Mutations in a nanobody designed against a Bacillota XRE-family regulator

The target was a DNA-binding transcriptional regulator (XRE-family HTH domain) from Bacillota.

Target sequence: MLVPNELKAARIRGGYSQKKLAQLALLGETSYSKRENGVVPFTINEVSNIAKILNLSSEEIMKIFFNEKVAFDATDKIS

Starting nanobody, numbered sequentially along the chain: QVQLVETGGGLVQAGGSLRLSCATSGFTIRIFPLGWYRQAPGKERELVASINNRGYPIYADSVKGRFTISRDNAKNTISLEMNSLKPDDTAVYYCNILGESPGLKDNWGQGTQVTVSS

This is the structural model for those sequences.
């Protein structure tokens, strides 16, 4: 599940406006905005592209797109 | 003065290949995201490939697997290698800077015509 504020923070840290990031991802600016705000889900390919454009680590990807809190809480589990 | 000059277009049969080049002057491309657009007669200009300042490319579905965008920051050039060309790829091709229009983006070149015959 997307954490909209975490994606916005990552985008701003990378120096990207919504327009610039949308263009790089070949999305319409409105289409990107709806996805960043959680109104419309990103496709798997779109997540991959955004992660690479923003140069996200695996930790950042989990935090932003998969609610990292749940993933880290799994450290109490037996594999 | 900012200039973008596209070259490399021409007439090619379907299945053929072309390599487009965009020579830029009046600014350095190093820090800018860049793209190749195309415009067929009677249609709006569409972005078909983008490349960020670190070199990560993204393609429109219609050209993915067939086109390759690249940049050469030292030569201040952007390229588009086009393989397996189809008649639907027929258009005038343009390069430009992506993002906001800080005064650089209004400097469209003449473009280069690509015509793909059956």
């Amino acid at each position: 599940m997307l954490v909209p504020n975490e994606l916005k923070a990552a985008r701003i840290r990378g120096g990207y406006s919504q327009k610039k990031l949308a263009q790089l991802a070949l999305l319409g600016e409105t289409s990107y905005s709806k996805r960043e705000n959680g109104v419309v889900p990103f496709t798997i390919n779109e997540v991959s592209n955004i992660a690479k454009i923003l140069n996200l680590s695996s930790e950042e990807i989990m935090k932003i797109f998969f609610n990292e809190k749940v993933a880290f809480d799994a450290t109490d589990k037996i594999s | 003065q900012v200039q973008l000059v596209e070259t490399g277009g021409g007439l090619v049969q379907a299945g053929g290949s072309l390599r487009l080049s965009c020579a830029t002057s009046g600014f350095t491309i190093r820090i800018f995201p860049l793209g190749w657009y195309r415009q067929a007669p009677g249609k709006e200009r569409e972005l078909v490939a983008s490349i960020n300042n670190r070199g990560y490319p993204i393609y429109a579905d219609s050209v993915k697997g067939r086109f390759t965008i690249s940049r050469d920051n030292a030569k201040n050039t952007i390229s588009l290698e086009m393989n397996s060309l189809k008649p639907d790829d027929t258009a005038v091709y343009y390069c430009n800077i992506l993002g906001e229009s800080p005064g650089l983006k209004d400097n469209w070149g003449q473009g280069t015509q690509v015509t793909v015959s059956s």

All structures and binding outcomes below were computed predictions, and none was measured experimentally.

1. The I31S/S101D variant was predicted to bind more strongly than the starting nanobody. In CDR3, Ser101 had made no stable contact, whereas Asp101 formed a salt bridge with target Lys20. An unfavorable approach of binder Lys105 to target Lys19 also disappeared. CDR1 position 31 made no stable contact in either form. Better charge pairing was the likely explanation, although the mutations were not separated. This variant became the parent sequence.

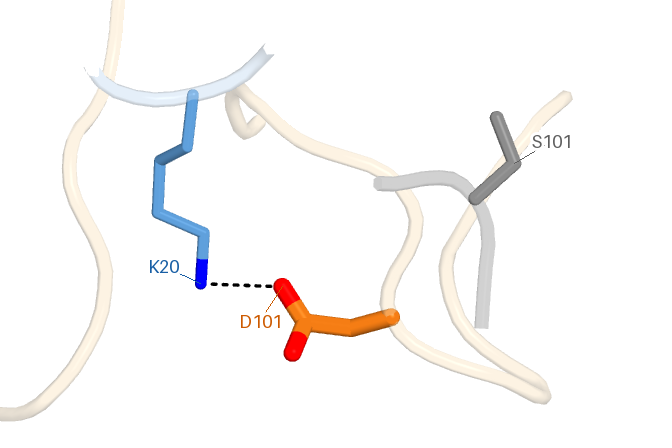
S101D near target Lys20, with the old binder laid onto the new pose; the old side chain is gray, the new one orange and target residues blue. Throughout, dashed lines are the polar contacts of just the one model drawn; only those that persist from model to model count as bonds in the text.

2. L98V/G99S amounted to a large downgrade in predicted binding. In the parent's CDR3, Leu98 lay against target Gln23 and Leu24, and the Gly99 backbone hydrogen-bonded to Gln23. The variant could not be placed reliably on the target. Valine may have been too short, or serine may have restricted a backbone conformation available to glycine. Neither mutation was kept.

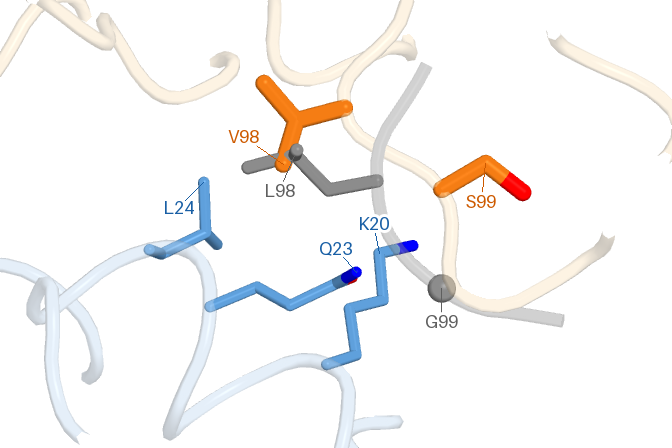
L98V and G99S with target Lys20, Gln23 and Leu24.

3. When the binder carried R54G and L98I, its predicted affinity fell. Removing the CDR2 Arg54 side chain abolished its contact with target Asn55. Ile98 preserved the packing on target Gln23 and Leu24, but the Gly99 hydrogen bond was lost, as was contact between binder Asn52 and target Leu24. Binder Tyr56 gained packing against target Asn49, which apparently did not compensate. The parent sequence was retained.

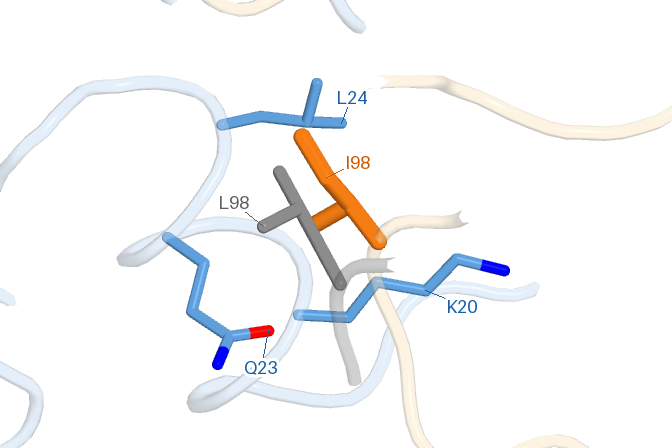
L98I with target Lys20, Gln23 and Leu24.

4. The modelled effect of P33V/Y56N/L98V was to weaken binding greatly. Pro33 in CDR1 had rested on target Lys20 and Leu24, while Tyr56 in CDR2 had hydrogen-bonded to target Asn49 and leaned on Lys52. With Leu98 also replaced, contacts in all three CDRs were altered at once, and no dependable pose emerged. Both Val98 variants had now lost the pose, but neither isolated that mutation. The variant was discarded.

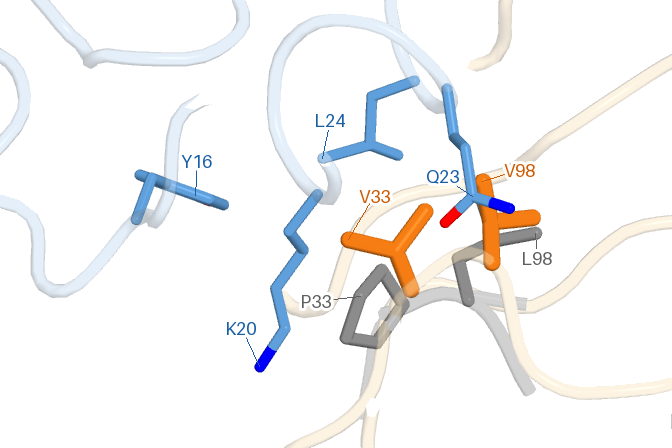
L98V and P33V laid onto the parent's pose, with target Tyr16, Lys20, Gln23 and Leu24.

5. The next variant, N52T/E100D/D101S, left predicted binding about the same. Asn52 in CDR2 had contacted target Leu24 and hydrogen-bonded to the Ile53 backbone; Thr52, which bears a methyl group, packed against Ile53 instead. Binder Tyr56 gained packing on target Asn49. In CDR3, the shorter Asp100 lost the contact of Glu100 with target Lys19, and Ser101 gave up the salt bridge to Lys20. Gains in CDR2 may have offset these losses. The parent sequence stood.

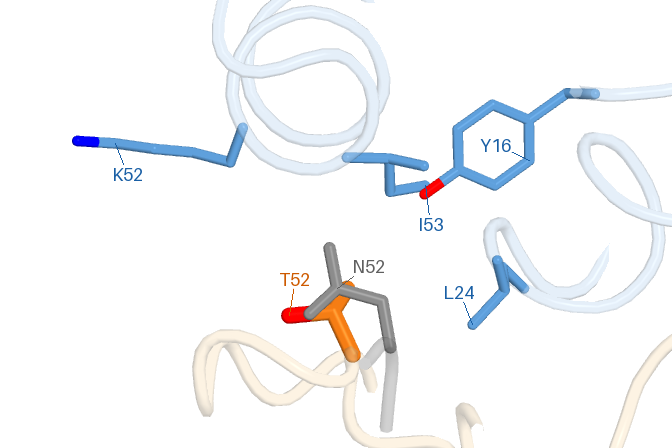
N52T with target Tyr16, Leu24, Lys52 and Ile53.

6. The L34F/I58V variant was predicted to bind much more strongly. Ile58 in CDR2 had covered target Ala25, Leu26, Asn49 and Ile53. Val58, one carbon smaller, kept the first three and exchanged Ile53 for Leu24, while binder Tyr56 gained packing on target Asn49 and Ile53. Valine perhaps let CDR2 settle more closely onto this largely nonpolar patch. CDR1 position 34 had no stable target contact before or after, but Phe34 could have contributed indirectly. Both mutations were carried forward.

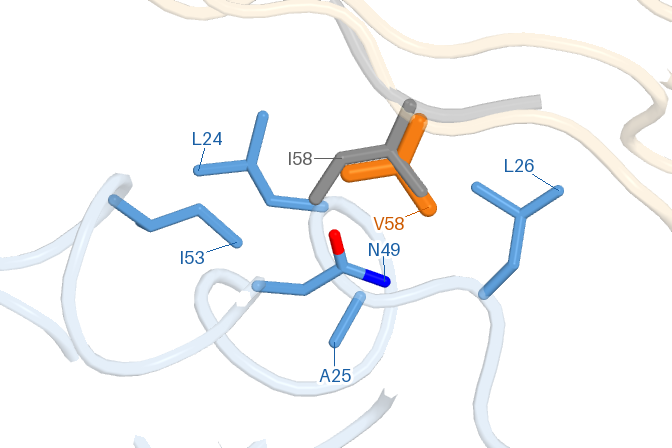
I58V with target Leu24, Ala25, Leu26, Asn49 and Ile53.

7. I51K/G99Y represented a severe downgrade in modelled binding. Ile51 in CDR2 had only grazed target Leu24, and Gly99 had supplied the backbone hydrogen bond to target Gln23. The variant's position on the target was uncertain. A charge replacing a hydrophobic residue may have disturbed CDR2, or the tyrosine ring may have crowded a spot that had held no side chain. The parent sequence was unchanged.

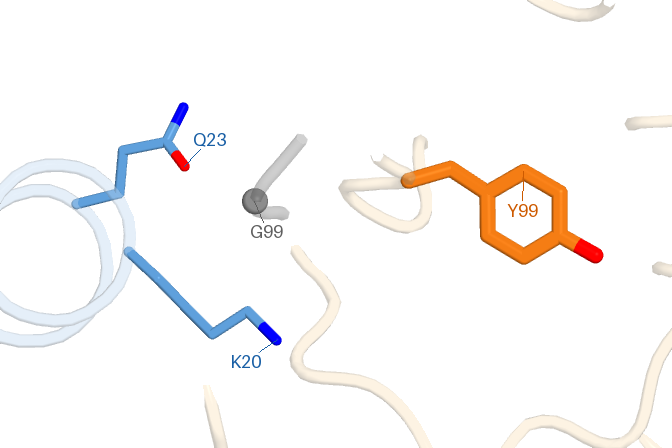
G99Y laid onto the parent's pose, with target Lys20 and Gln23.

8. With R54W and Y56R in the binder, expected affinity dropped sharply. Arg54 had hydrogen-bonded to the target Ile53 backbone and contacted Asn55, whereas Trp54 made no lasting contact. Arg56 still lay against target Lys52 and formed a hydrogen bond to Asn55, but lost the tyrosine's contacts with Asn49 and Ile53. Binder Val58 picked up target Ile53, and framework Leu47 lost target Gln23. Flexible arginine was plausibly a poor substitute for a flat ring, especially beside a lysine. Neither mutation was adopted.

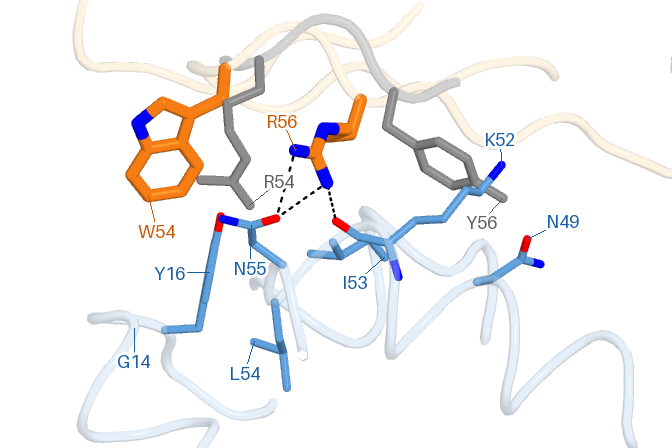
Y56R and R54W with target Asn49, Lys52, Ile53 and Asn55.

9. S50K/Y59H/G99H greatly weakened binding in the model. Ser50 in CDR2 had sat against target Leu24 and hydrogen-bonded to its backbone, Tyr59 had only brushed target Leu26, and Gly99 had bonded to target Gln23. No credible pose was obtained. Lysine was probably hard to accommodate in the serine's place, although histidine at position 99 could also have been responsible. The variant was set aside.

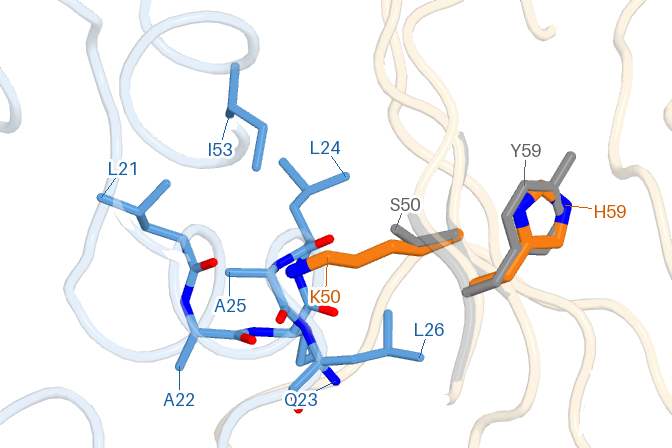
S50K and Y59H laid onto the parent's pose, with target Gln23, Leu24, Ala25 and Leu26.

10. The following pair, S50G/R54L, hurt predicted binding badly. Ser50 and Arg54 had hydrogen-bonded to the target backbone at Leu24 and Ile53, respectively, and neither replacement had a side chain able to do so. The complex could not be modelled with confidence. Together with the previous variant, this suggested that position 50 needed polarity as well as small size, although it was never changed alone. The parent sequence was kept.

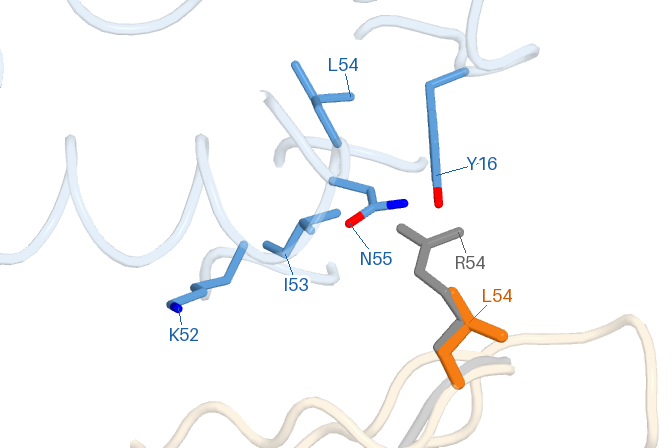
R54L laid onto the parent's pose, with target Lys52, Ile53, Leu54 and Asn55.

11. The P33E/S50W variant was predicted to bind far less strongly. Pro33 and Ser50 had both contacted target Leu24, and their replacements left the pose unresolved. Glutamate might have paired with target Lys20, but would also have brought a charge against the leucine. Tryptophan was probably too bulky for the space that serine had occupied. Neither mutation was retained.

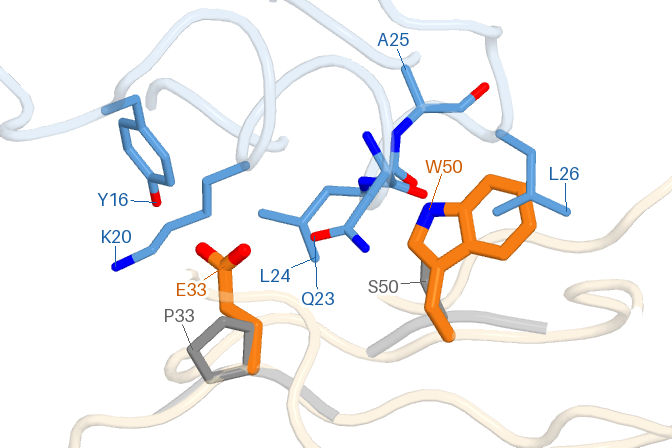
S50W and P33E laid onto the parent's pose, with target Lys20, Gln23, Leu24 and Leu26.

12. N52W/N53D/E100W was a major downgrade in computed binding. In the parent sequence, Asn52 touched target Leu24, Asn53 skimmed target Tyr16, and Glu100 lay against target Lys19. The variant had no reliable placement. Two large rings may have obstructed the approach to the target, and one also removed an acidic group beside a lysine. The role of Asp53 was unclear. The variant was dropped.

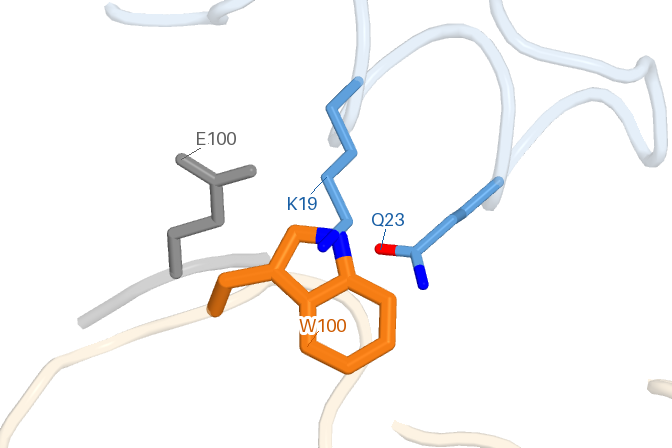
E100W laid onto the parent's pose, with target Lys19 and Gln23.

13. When the binder carried N52T, L98I and E100D, its predicted affinity rose. Position 52 again moved from target Leu24 to Ile53, Ile98 maintained packing on target Gln23 and Leu24, and Asp100 made only marginal contact with target Lys19. The Gly99 hydrogen bond disappeared, binder Tyr56 lost target Ile53, and binder Val58 lost target Leu24, so the contacts did not readily explain the gain. These mutations had appeared in variants 3 and 5, but here Arg54 and Asp101 were preserved, and Phe34 and Val58 were present. All three entered the parent sequence.

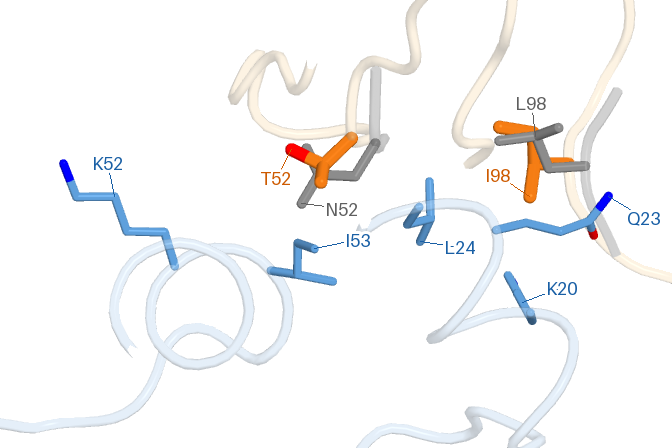
L98I and N52T with target Gln23, Leu24, Lys52 and Ile53.

14. Y56F/P57A/G103R left modelled binding essentially as it was. Phe56 lacked the hydrogen bond from Tyr56 to target Asn49, but kept the packing on Asn49 and Lys52 and added Ile53. Positions 57 in CDR2 and 103 in CDR3 had no persistent target contact in either form. The ring therefore seemed to matter more than its hydroxyl group. The parent sequence was not replaced.

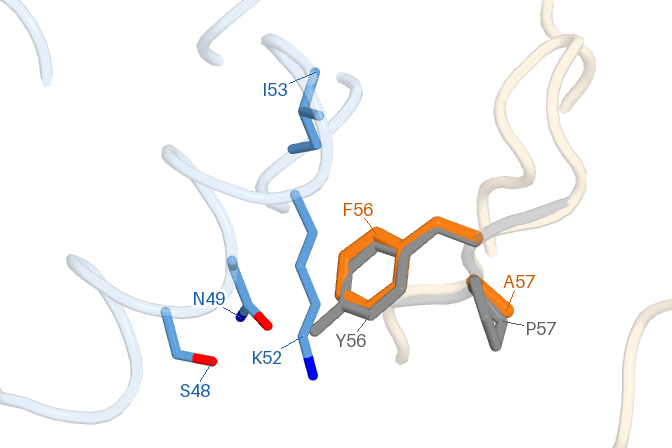
Y56F and P57A with target Ser48, Asn49, Lys52 and Ile53.

15. The next combination, P33Y/V58L, harmed predicted binding severely. Pro33 had packed against target Lys20 and Leu24, and Val58 against target Ala25, Leu26 and Asn49. Both replacements were larger, and the pose became indeterminate. Crowding was a plausible cause; since isoleucine had been accommodated at position 58, any penalty from leucine more likely reflected its different branching. Neither mutation was kept.

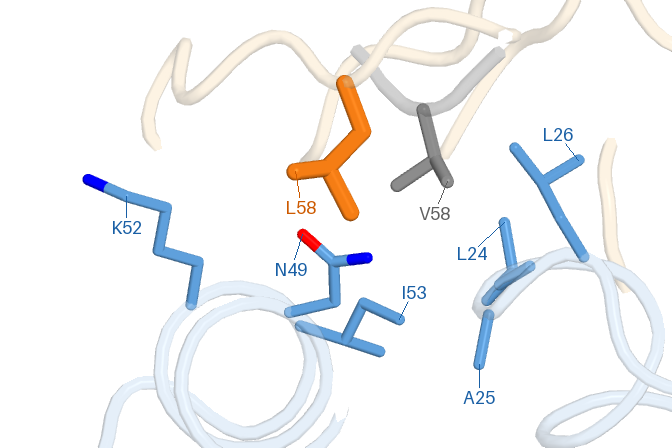
V58L with target Leu24, Ala25, Leu26, Asn49 and Ile53.

16. The I51L/D100G variant was predicted to bind less strongly. Ile51 and Asp100 had made only glancing contacts, with target Leu24 and Lys19 respectively, and neither replacement made a stable one. Such small changes in contact explained little. Glycine may have loosened CDR3 or removed a longer-range attraction to the target's lysines. The parent sequence was retained.

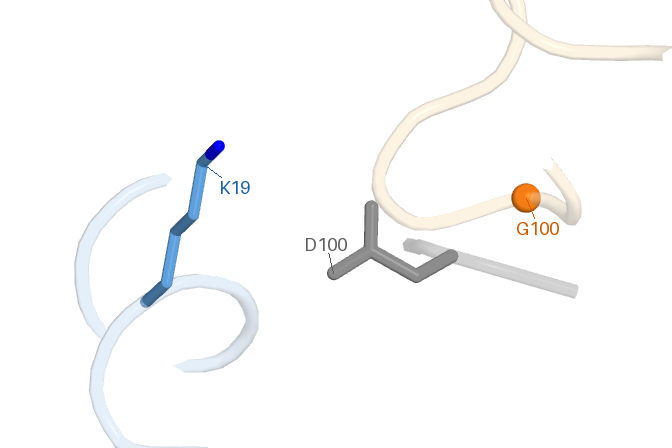
D100G with target Lys19.

The best design overall was variant 13, carrying I31S, L34F, N52T, I58V, L98I, E100D and S101D. It had a confidently modelled interface and was predicted to bind far better than the starting nanobody.

Final sequence: QVQLVETGGGLVQAGGSLRLSCATSGFTIRSFPFGWYRQAPGKERELVASITNRGYPVYADSVKGRFTISRDNAKNTISLEMNSLKPDDTAVYYCNIIGDDPGLKDNWGQGTQVTVSS

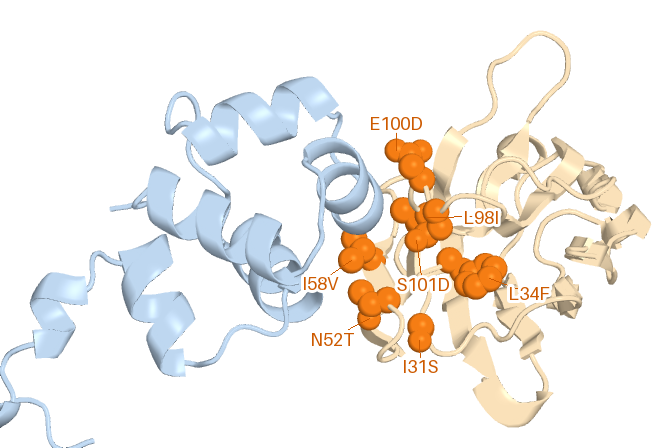
The final complex, with the target pale blue, the binder pale orange and side chains that differ from the start shown as orange spheres.

The predictions favored compact side chains around target Gln23, Leu24, Ala25 and Leu26. On the binder, these were proline at 33, a small hydrogen-bonding serine at 50, valine at 58, and isoleucine or leucine at 98, supported by the unmutated framework Leu47. Along target Asn49, Lys52, Ile53 and Asn55, they favored threonine at binder position 52, an arginine at 54 able to bond to the target backbone, and a tyrosine or phenylalanine ring at 56. Acidic residues at binder positions 100 and 101 appeared to suit target Lys19 and Lys20, although neither was among the final design's stable contacts.

The predictions disfavored bulky or charged replacements at binder positions 33 and 50, tryptophan at 52, leucine at 58 and valine at 98, as well as any tested replacement of Ser50, Arg54 or Gly99. Because every variant combined mutations, these preferences remained inferences. Taken together, they pointed to close-fitting nonpolar contacts around target Leu24, held by hydrogen bonds to the target backbone, with little room for added bulk.